Target, a bacterial ESAT-6-like protein: MSYDVIKLDYELADEMVATFQQGVEQLQDTMQEMQQIANMLEEGALLGQGGQAFTEAIRNKLAPALSRLTDKFQELAEDVKAAKQYMMEADRESKAQFGN

Starting design, an 84-residue minibinder: FLKYFSAALDMLAKFADSLSDDDDIDDDDYKKIDFQKEELKKIINKTPDNDELAQKILKTFLKLLTTFSKLLREQKKYKDFLLQ

A model of the two together, with the target as the first chain:
Amino acid sequence: MSYDVIKLDYELADEMVATFQQGVEQLQDTMQEMQQIANMLEEGALLGQGGQAFTEAIRNKLAPALSRLTDKFQELAEDVKAAKQYMMEADRESKAQFGN
Amino acid sequence: FLKYFSAALDMLAKFADSLSDDDDIDDDDYKKIDFQKEELKKIINKTPDNDELAQKILKTFLKLLTTFSKLLREQKKYKDFLLQ
Repeated sequence: MSYDVIKLDYELADEMVATFQQGVEQLQDTMQEMQQIANMLEEGALLGQGGQAFTEAIRNKLAPALSRLTDKFQELAEDVKAAKQYMMEADRESKAQFGN
Repeated sequence: FLKYFSAALDMLAKFADSLSDDDDIDDDDYKKIDFQKEELKKIINKTPDNDELAQKILKTFLKLLTTFSKLLREQKKYKDFLLQ
């Protein structure tokens, strides 16, 4: 009961951190792709009013919103890491108190 | 062409802000993402395969929405994990 339950909790925490970090990487990769598209439009003389609205929306609306979303999920990943660390410290204190 | 993509970008930015600001994710938020993913798939199907810029833009939007769904689902697991 004790070690199997603790191992399952640690594995769940590790999976959550990995998933949050993978999602953050995908958001960052996707934003780079969008900025590359905006750069191509600005350089390629496709800068009608639609092209300017598109590049403005990427740089002034989507990029800041994705940056805030990235910060949120990085914080959630750190919270899971901290919860895992508290569980590990509590286990060590219990074992030390009762005889190593 | 680009006017449609600008409107889609505004919608995506609003979804990202909603995910960033709200701790309360309900079925309506998840339904909005699913609806937009299905609409985007329809547009991809109607867009010629040889229109490389349009295809790249559309597939990048779909990748973004897929990432939103993944993170939203994982946030729900996170809340359940903390309540145990």

The site is a long, mostly hydrophobic stretch of the target's helices. Binder helix 1 lies along target Phe54, Leu62 and Leu69, forming salt bridges to Lys61 and Arg68. Binder helix 3 runs from target Ile37 and Met34 past Leu27 to Phe20 and Met16. All structures and binding effects here are computed, and none has been measured.

The first mutant is Q75L, and predicted binding moves neither up nor down. Binder Gln75 only grazes target Phe20, Lys72, Phe73 and Leu76, and leucine likewise just brushes Phe20 and Leu76. Extra hydrophobicity seems to buy little without close packing. The starting design remains the reference, the best so far, on which each mutant is built.

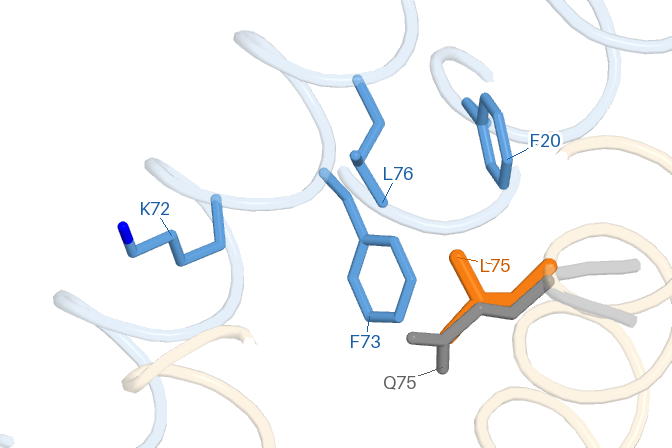
Q75L, with the old side chain in gray, the new one in orange, and target Phe20, Lys72, Phe73 and Leu76 in blue. Here and below, any dashes link polar atoms that lie close in one sampled model; some don't hold up in repeat predictions, and the text doesn't count them.

A13I is a predicted gain for binding. Alanine and isoleucine both sit against target Lys61 and Leu62, but the larger side chain plausibly fills this space beside helix 1 better. The gain comes even though binder Asp10 loses its salt bridge to target Lys61. This mutant becomes the reference.

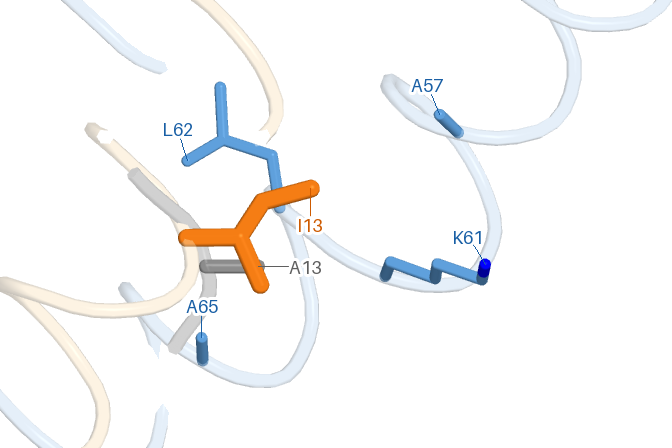
A13I beside target Ala57, Lys61, Leu62 and Ala65.

Under L64M/K70S, modelled binding is preserved. On helix 3, methionine keeps leucine's contacts with target Thr30, Leu62 and Leu66. Serine gives up lysine's hydrogen bond to target Gln22 and hardly reaches Thr19, suggesting that the lysine is dispensable, though the swaps could offset each other. Neither is kept.

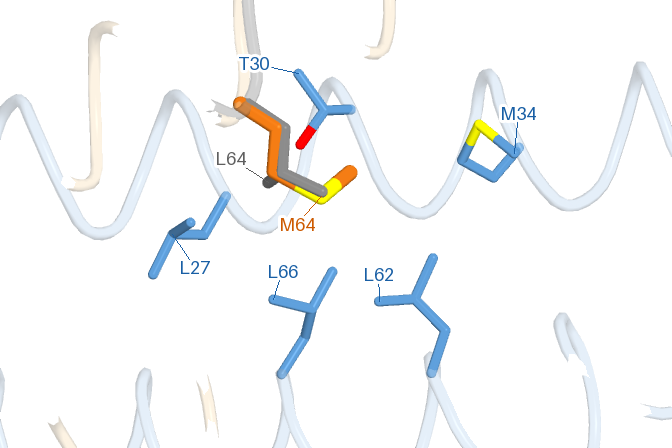
L64M among target Leu27, Thr30, Met34, Leu62 and Leu66.

L53R is expected to impair binding. Binder Leu53, early in helix 3, rests on target Met40. Arginine keeps that contact and adds target Ala45, but binder Lys56 loses its own contact with Met40. A charged group may be a poor match for this nonpolar patch, and leucine stays.

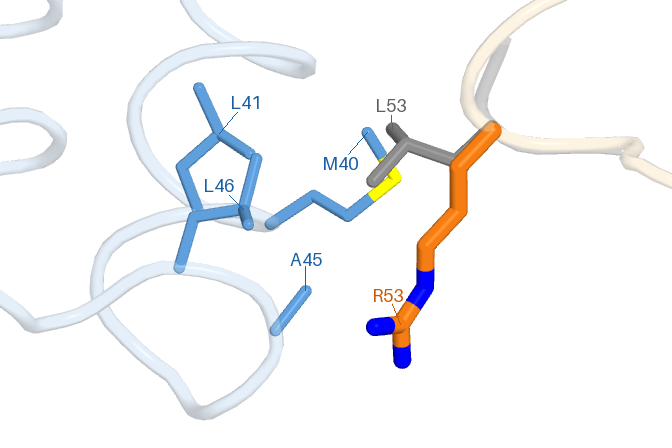
L53R near target Met40, Leu41, Ala45 and Leu46.

In predicted binding, E74T leaves the binder on par with the reference. Threonine lies against target Met16, Thr19 and Phe20 just as glutamate does, so this helix 3 position apparently has no need for a negative charge. The reference is unchanged.

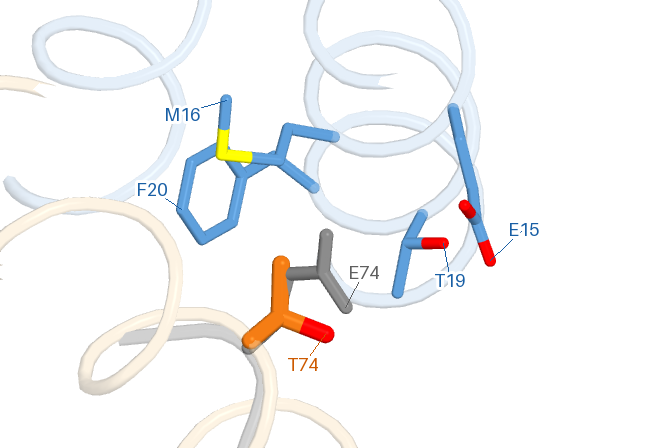
E74T with target Glu15, Met16, Thr19 and Phe20.

For Y78N, the computed direction of binding is downward. Binder Tyr78, late in helix 3, spans target Phe20, Leu76, Asp79 and Val80 and hydrogen-bonds to Asp79. Asparagine reaches only target Met16 and Phe20. It probably lacks both the ring's broad surface and the length to make that bond, so tyrosine stays.

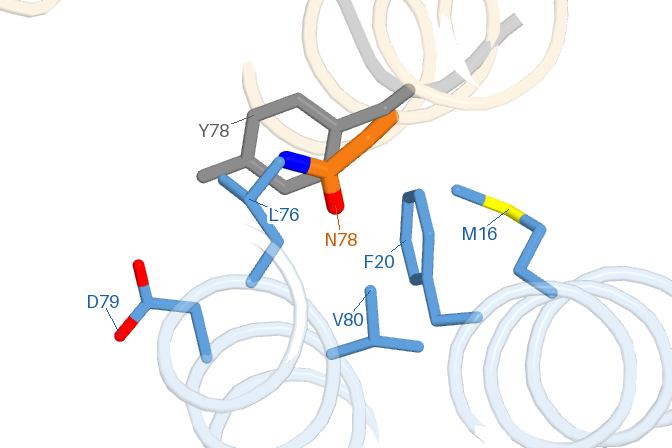
Y78N among target Met16, Phe20, Leu76, Asp79 and Val80.

L19Y/F61Y is a large predicted loss for binding. On helix 1, Tyr19 still meets target Leu69 but loses leucine's backbone hydrogen bond to target Lys72. On helix 3, Tyr61 keeps target Met34 and loses Phe54. Binder Phe68 also comes off target Leu27 and Leu66. The added bulk and hydroxyls may disturb how both helices sit, but the blame can't be divided. Both swaps are dropped.

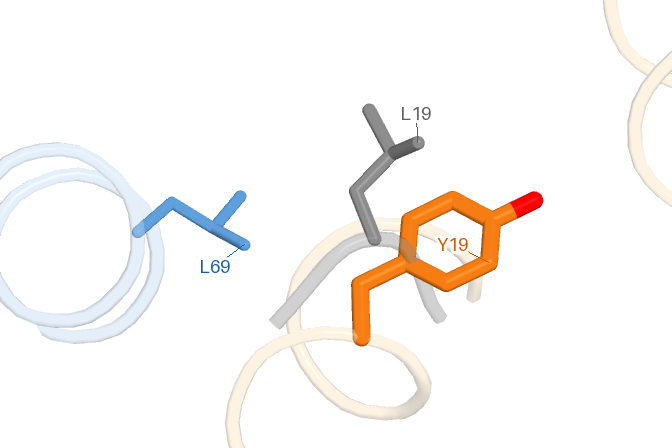
L19Y next to target Leu69.

Under L2M/K70M, modelled binding is improved. Binder Met2 keeps leucine's contact with target Phe54 but not Gly50. Binder Met70 still covers target Thr19 and trades lysine's hydrogen bond to Gln22 for packing against it. A long, uncharged side chain may suit that edge, although neither swap is tested alone. Both join A13I in the reference.

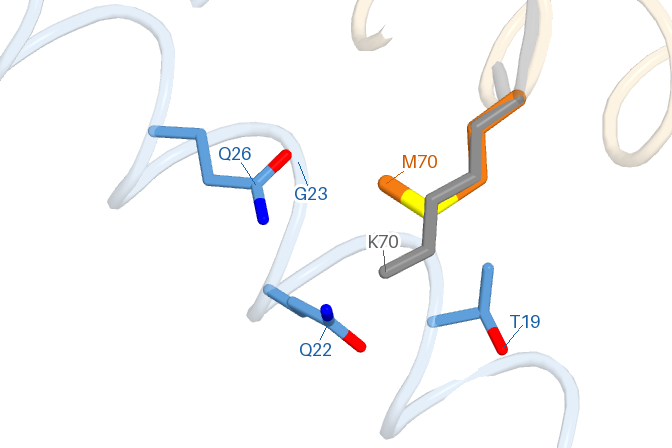
K70M beside target Thr19, Gln22, Gly23 and Gln26.

T60A/E74N probably makes no difference to computed binding. Binder Thr60 hydrogen-bonds to target Glu33 and leans on Met34 and Ile37, all of which alanine only skims. Binder Asn74 retains glutamate's packing partners and adds a hydrogen bond to the backbone of target Met16. The effects may cancel, or both may be small. The reference stands.

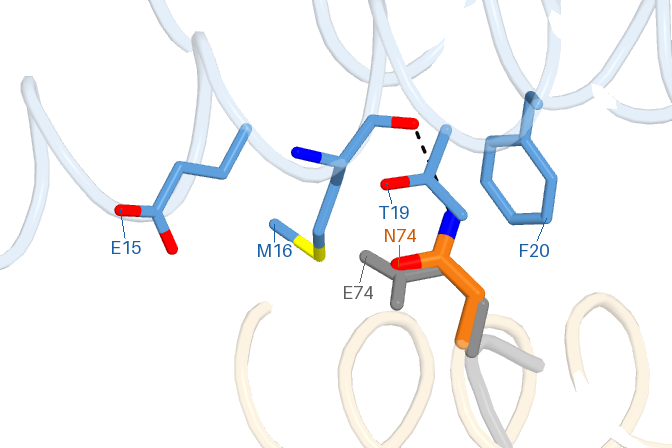
E74N with target Glu15, Met16, Thr19 and Phe20.

S20E/E74A makes the binder far inferior to the reference in predicted binding. Position 20 on helix 1 touches the target only lightly with either side chain. Binder Ala74 keeps target Thr19 and Phe20 but loses Met16, while binder Leu9 and Phe68 shed hydrophobic contacts farther away. The local changes don't readily explain so large a drop, and the pair is discarded.

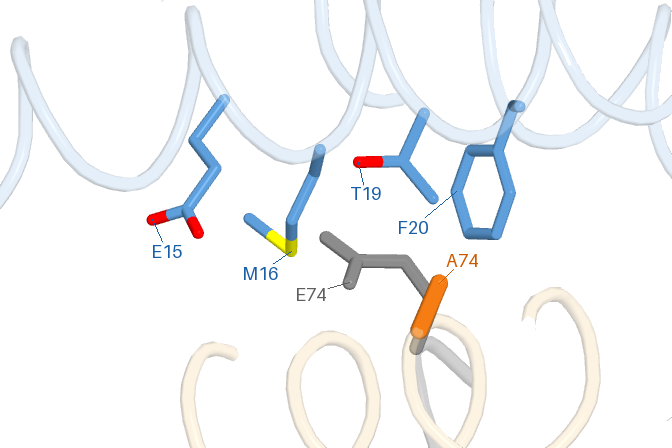
E74A with target Glu15, Met16, Thr19 and Phe20.

With L19V/L71D, predicted binding heads sharply downward. Binder Leu71 nestles among target Phe20, Gly23, Leu27 and Phe73, whereas aspartate retains only Phe73. Burying a carboxylate in such an oily spot is likely costly. Binder Val19 may contribute too, since it keeps target Leu69 but loses the backbone bond to Lys72. Neither swap carries forward.

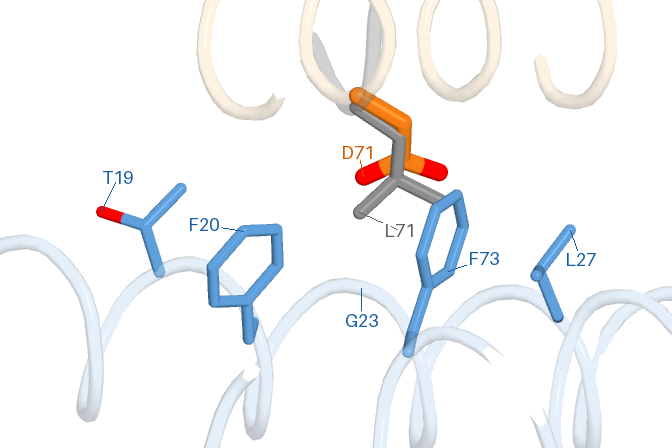
L71D among target Thr19, Phe20, Gly23, Leu27 and Phe73.

I13D/F81V is a loss for modelled binding. Aspartate gives up isoleucine's packing against target Lys61 and Leu62, and the nearby positive charges apparently don't compensate. At the end of helix 3, Phe81 covers target Ala13, Met16, Ala83 and Met87, while valine meets only target Leu12. Both swaps remove hydrophobic surface, so either could be responsible. The reference holds.

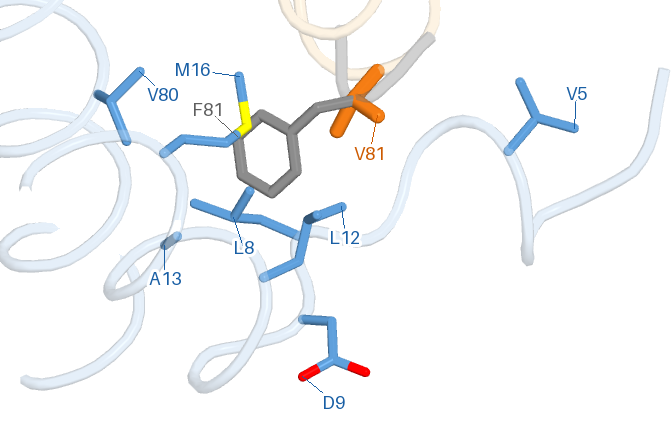
F81V near target Asp9, Leu12, Ala13, Met16 and Val80.

Under Q75N/K77N, binding is predicted to be preserved. Binder Asn75 exchanges glutamine's hydrogen bond to target Lys72 for contact with Phe73, and binder position 77 scarcely reaches target Met16 either way. Binder Tyr78 loses its bond to target Asp79, hinting that its ring matters more than its hydroxyl. The swaps are not kept.

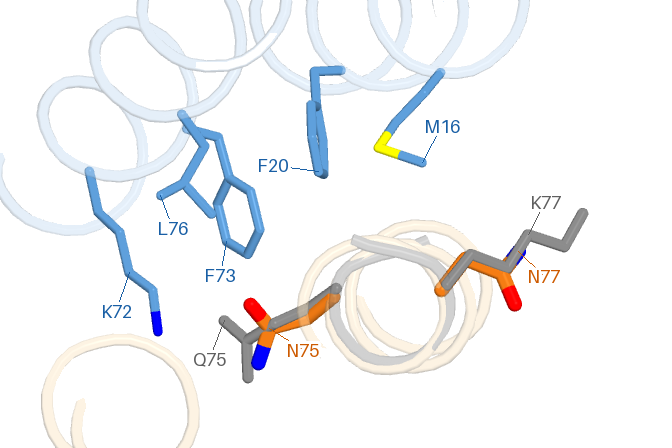
Q75N/K77N with target Met16, Phe20, Lys72, Phe73 and Leu76.

L71T is expected to impair binding. Like aspartate, threonine holds on to target Phe73 but loses Phe20, Gly23 and Leu27. This single swap shows that binder Leu71 matters in its own right, and suggests that a smaller polar residue fits poorly even without a charge. Leucine stays.

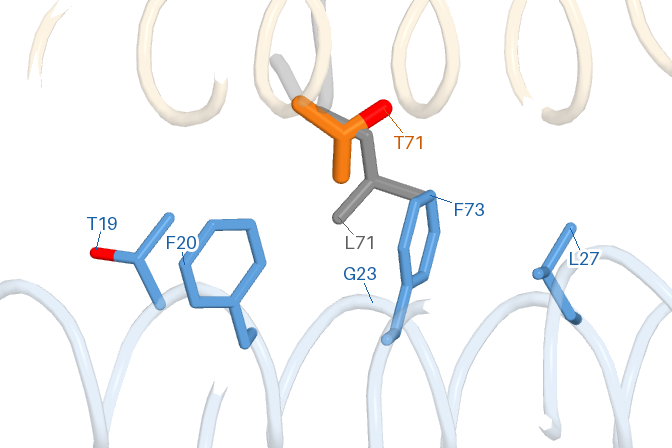
L71T among target Thr19, Phe20, Gly23, Leu27 and Phe73.

In computed binding, F61L/E74A leaves the binder inferior to the reference. Binder Leu61 keeps target Met34 but loses Phe54, as tyrosine does, and binder Ala74 again loses target Met16. Either missing contact could explain the result, since neither swap appears alone. Both are set aside.

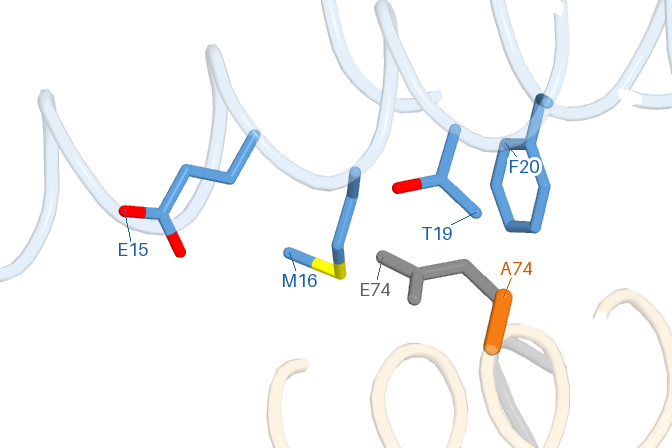
E74A beside target Glu15, Met16, Thr19 and Phe20.

For L19H/Q75Y, the predicted direction of binding is downward. Binder His19 loses leucine's packing against target Leu69 and its backbone bond to Lys72. Binder Tyr75 picks up target Leu76 but also gives up a bond to Lys72. Farther off, binder Leu9 leaves target Phe54, Ala57 and Ile58, which suggests that helix 1 shifts. This mutant is dropped.

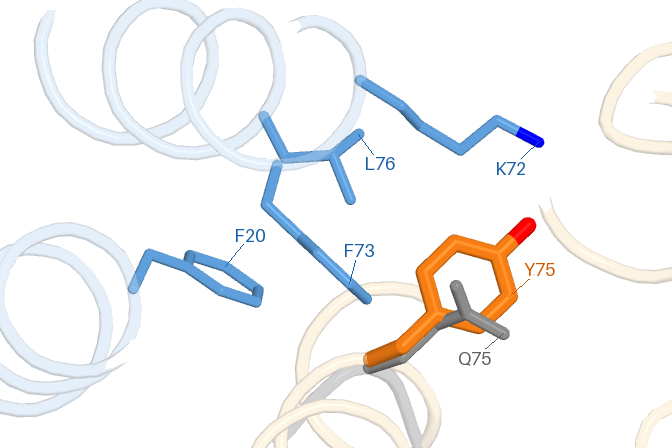
Q75Y with target Phe20, Lys72, Phe73 and Leu76.

The best design overall is L2M/A13I/K70M. It is predicted to bind far better than the starting design, and its interface is modelled with confidence.

Final sequence: FMKYFSAALDMLIKFADSLSDDDDIDDDDYKKIDFQKEELKKIINKTPDNDELAQKILKTFLKLLTTFSMLLREQKKYKDFLLQ

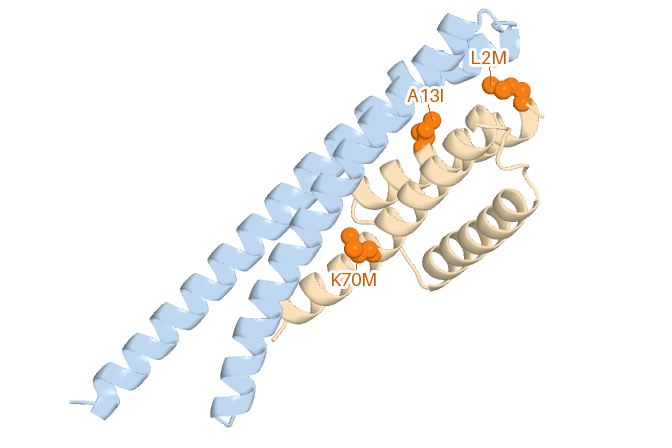
The final complex, with the target in pale blue, the binder in pale orange and the L2M/A13I/K70M side chains as orange spheres.

Against this target, the predictions favor well-fitted hydrophobic side chains along both contacting helices. The clearest evidence comes from single swaps in the binder: Ile13 against target Lys61 and Leu62, Leu53 by target Met40, Leu71 among target Phe20, Leu27 and Phe73, and Tyr78 across target Leu76 and Val80. Paired swaps give less direct support for keeping binder Leu19, Phe61 and Phe81, and for methionines at 2 and 70 together.

Binder positions 74 and 75 are more forgiving. Glutamate, threonine and asparagine at 74 all maintain contact with target Met16, while 75 accepts glutamine, leucine or asparagine. The predictions argue against putting charged or small polar residues at the hydrophobic anchors, and they suggest caution with alanine at 74 or tyrosine at 19 and 61, where existing contacts are lost.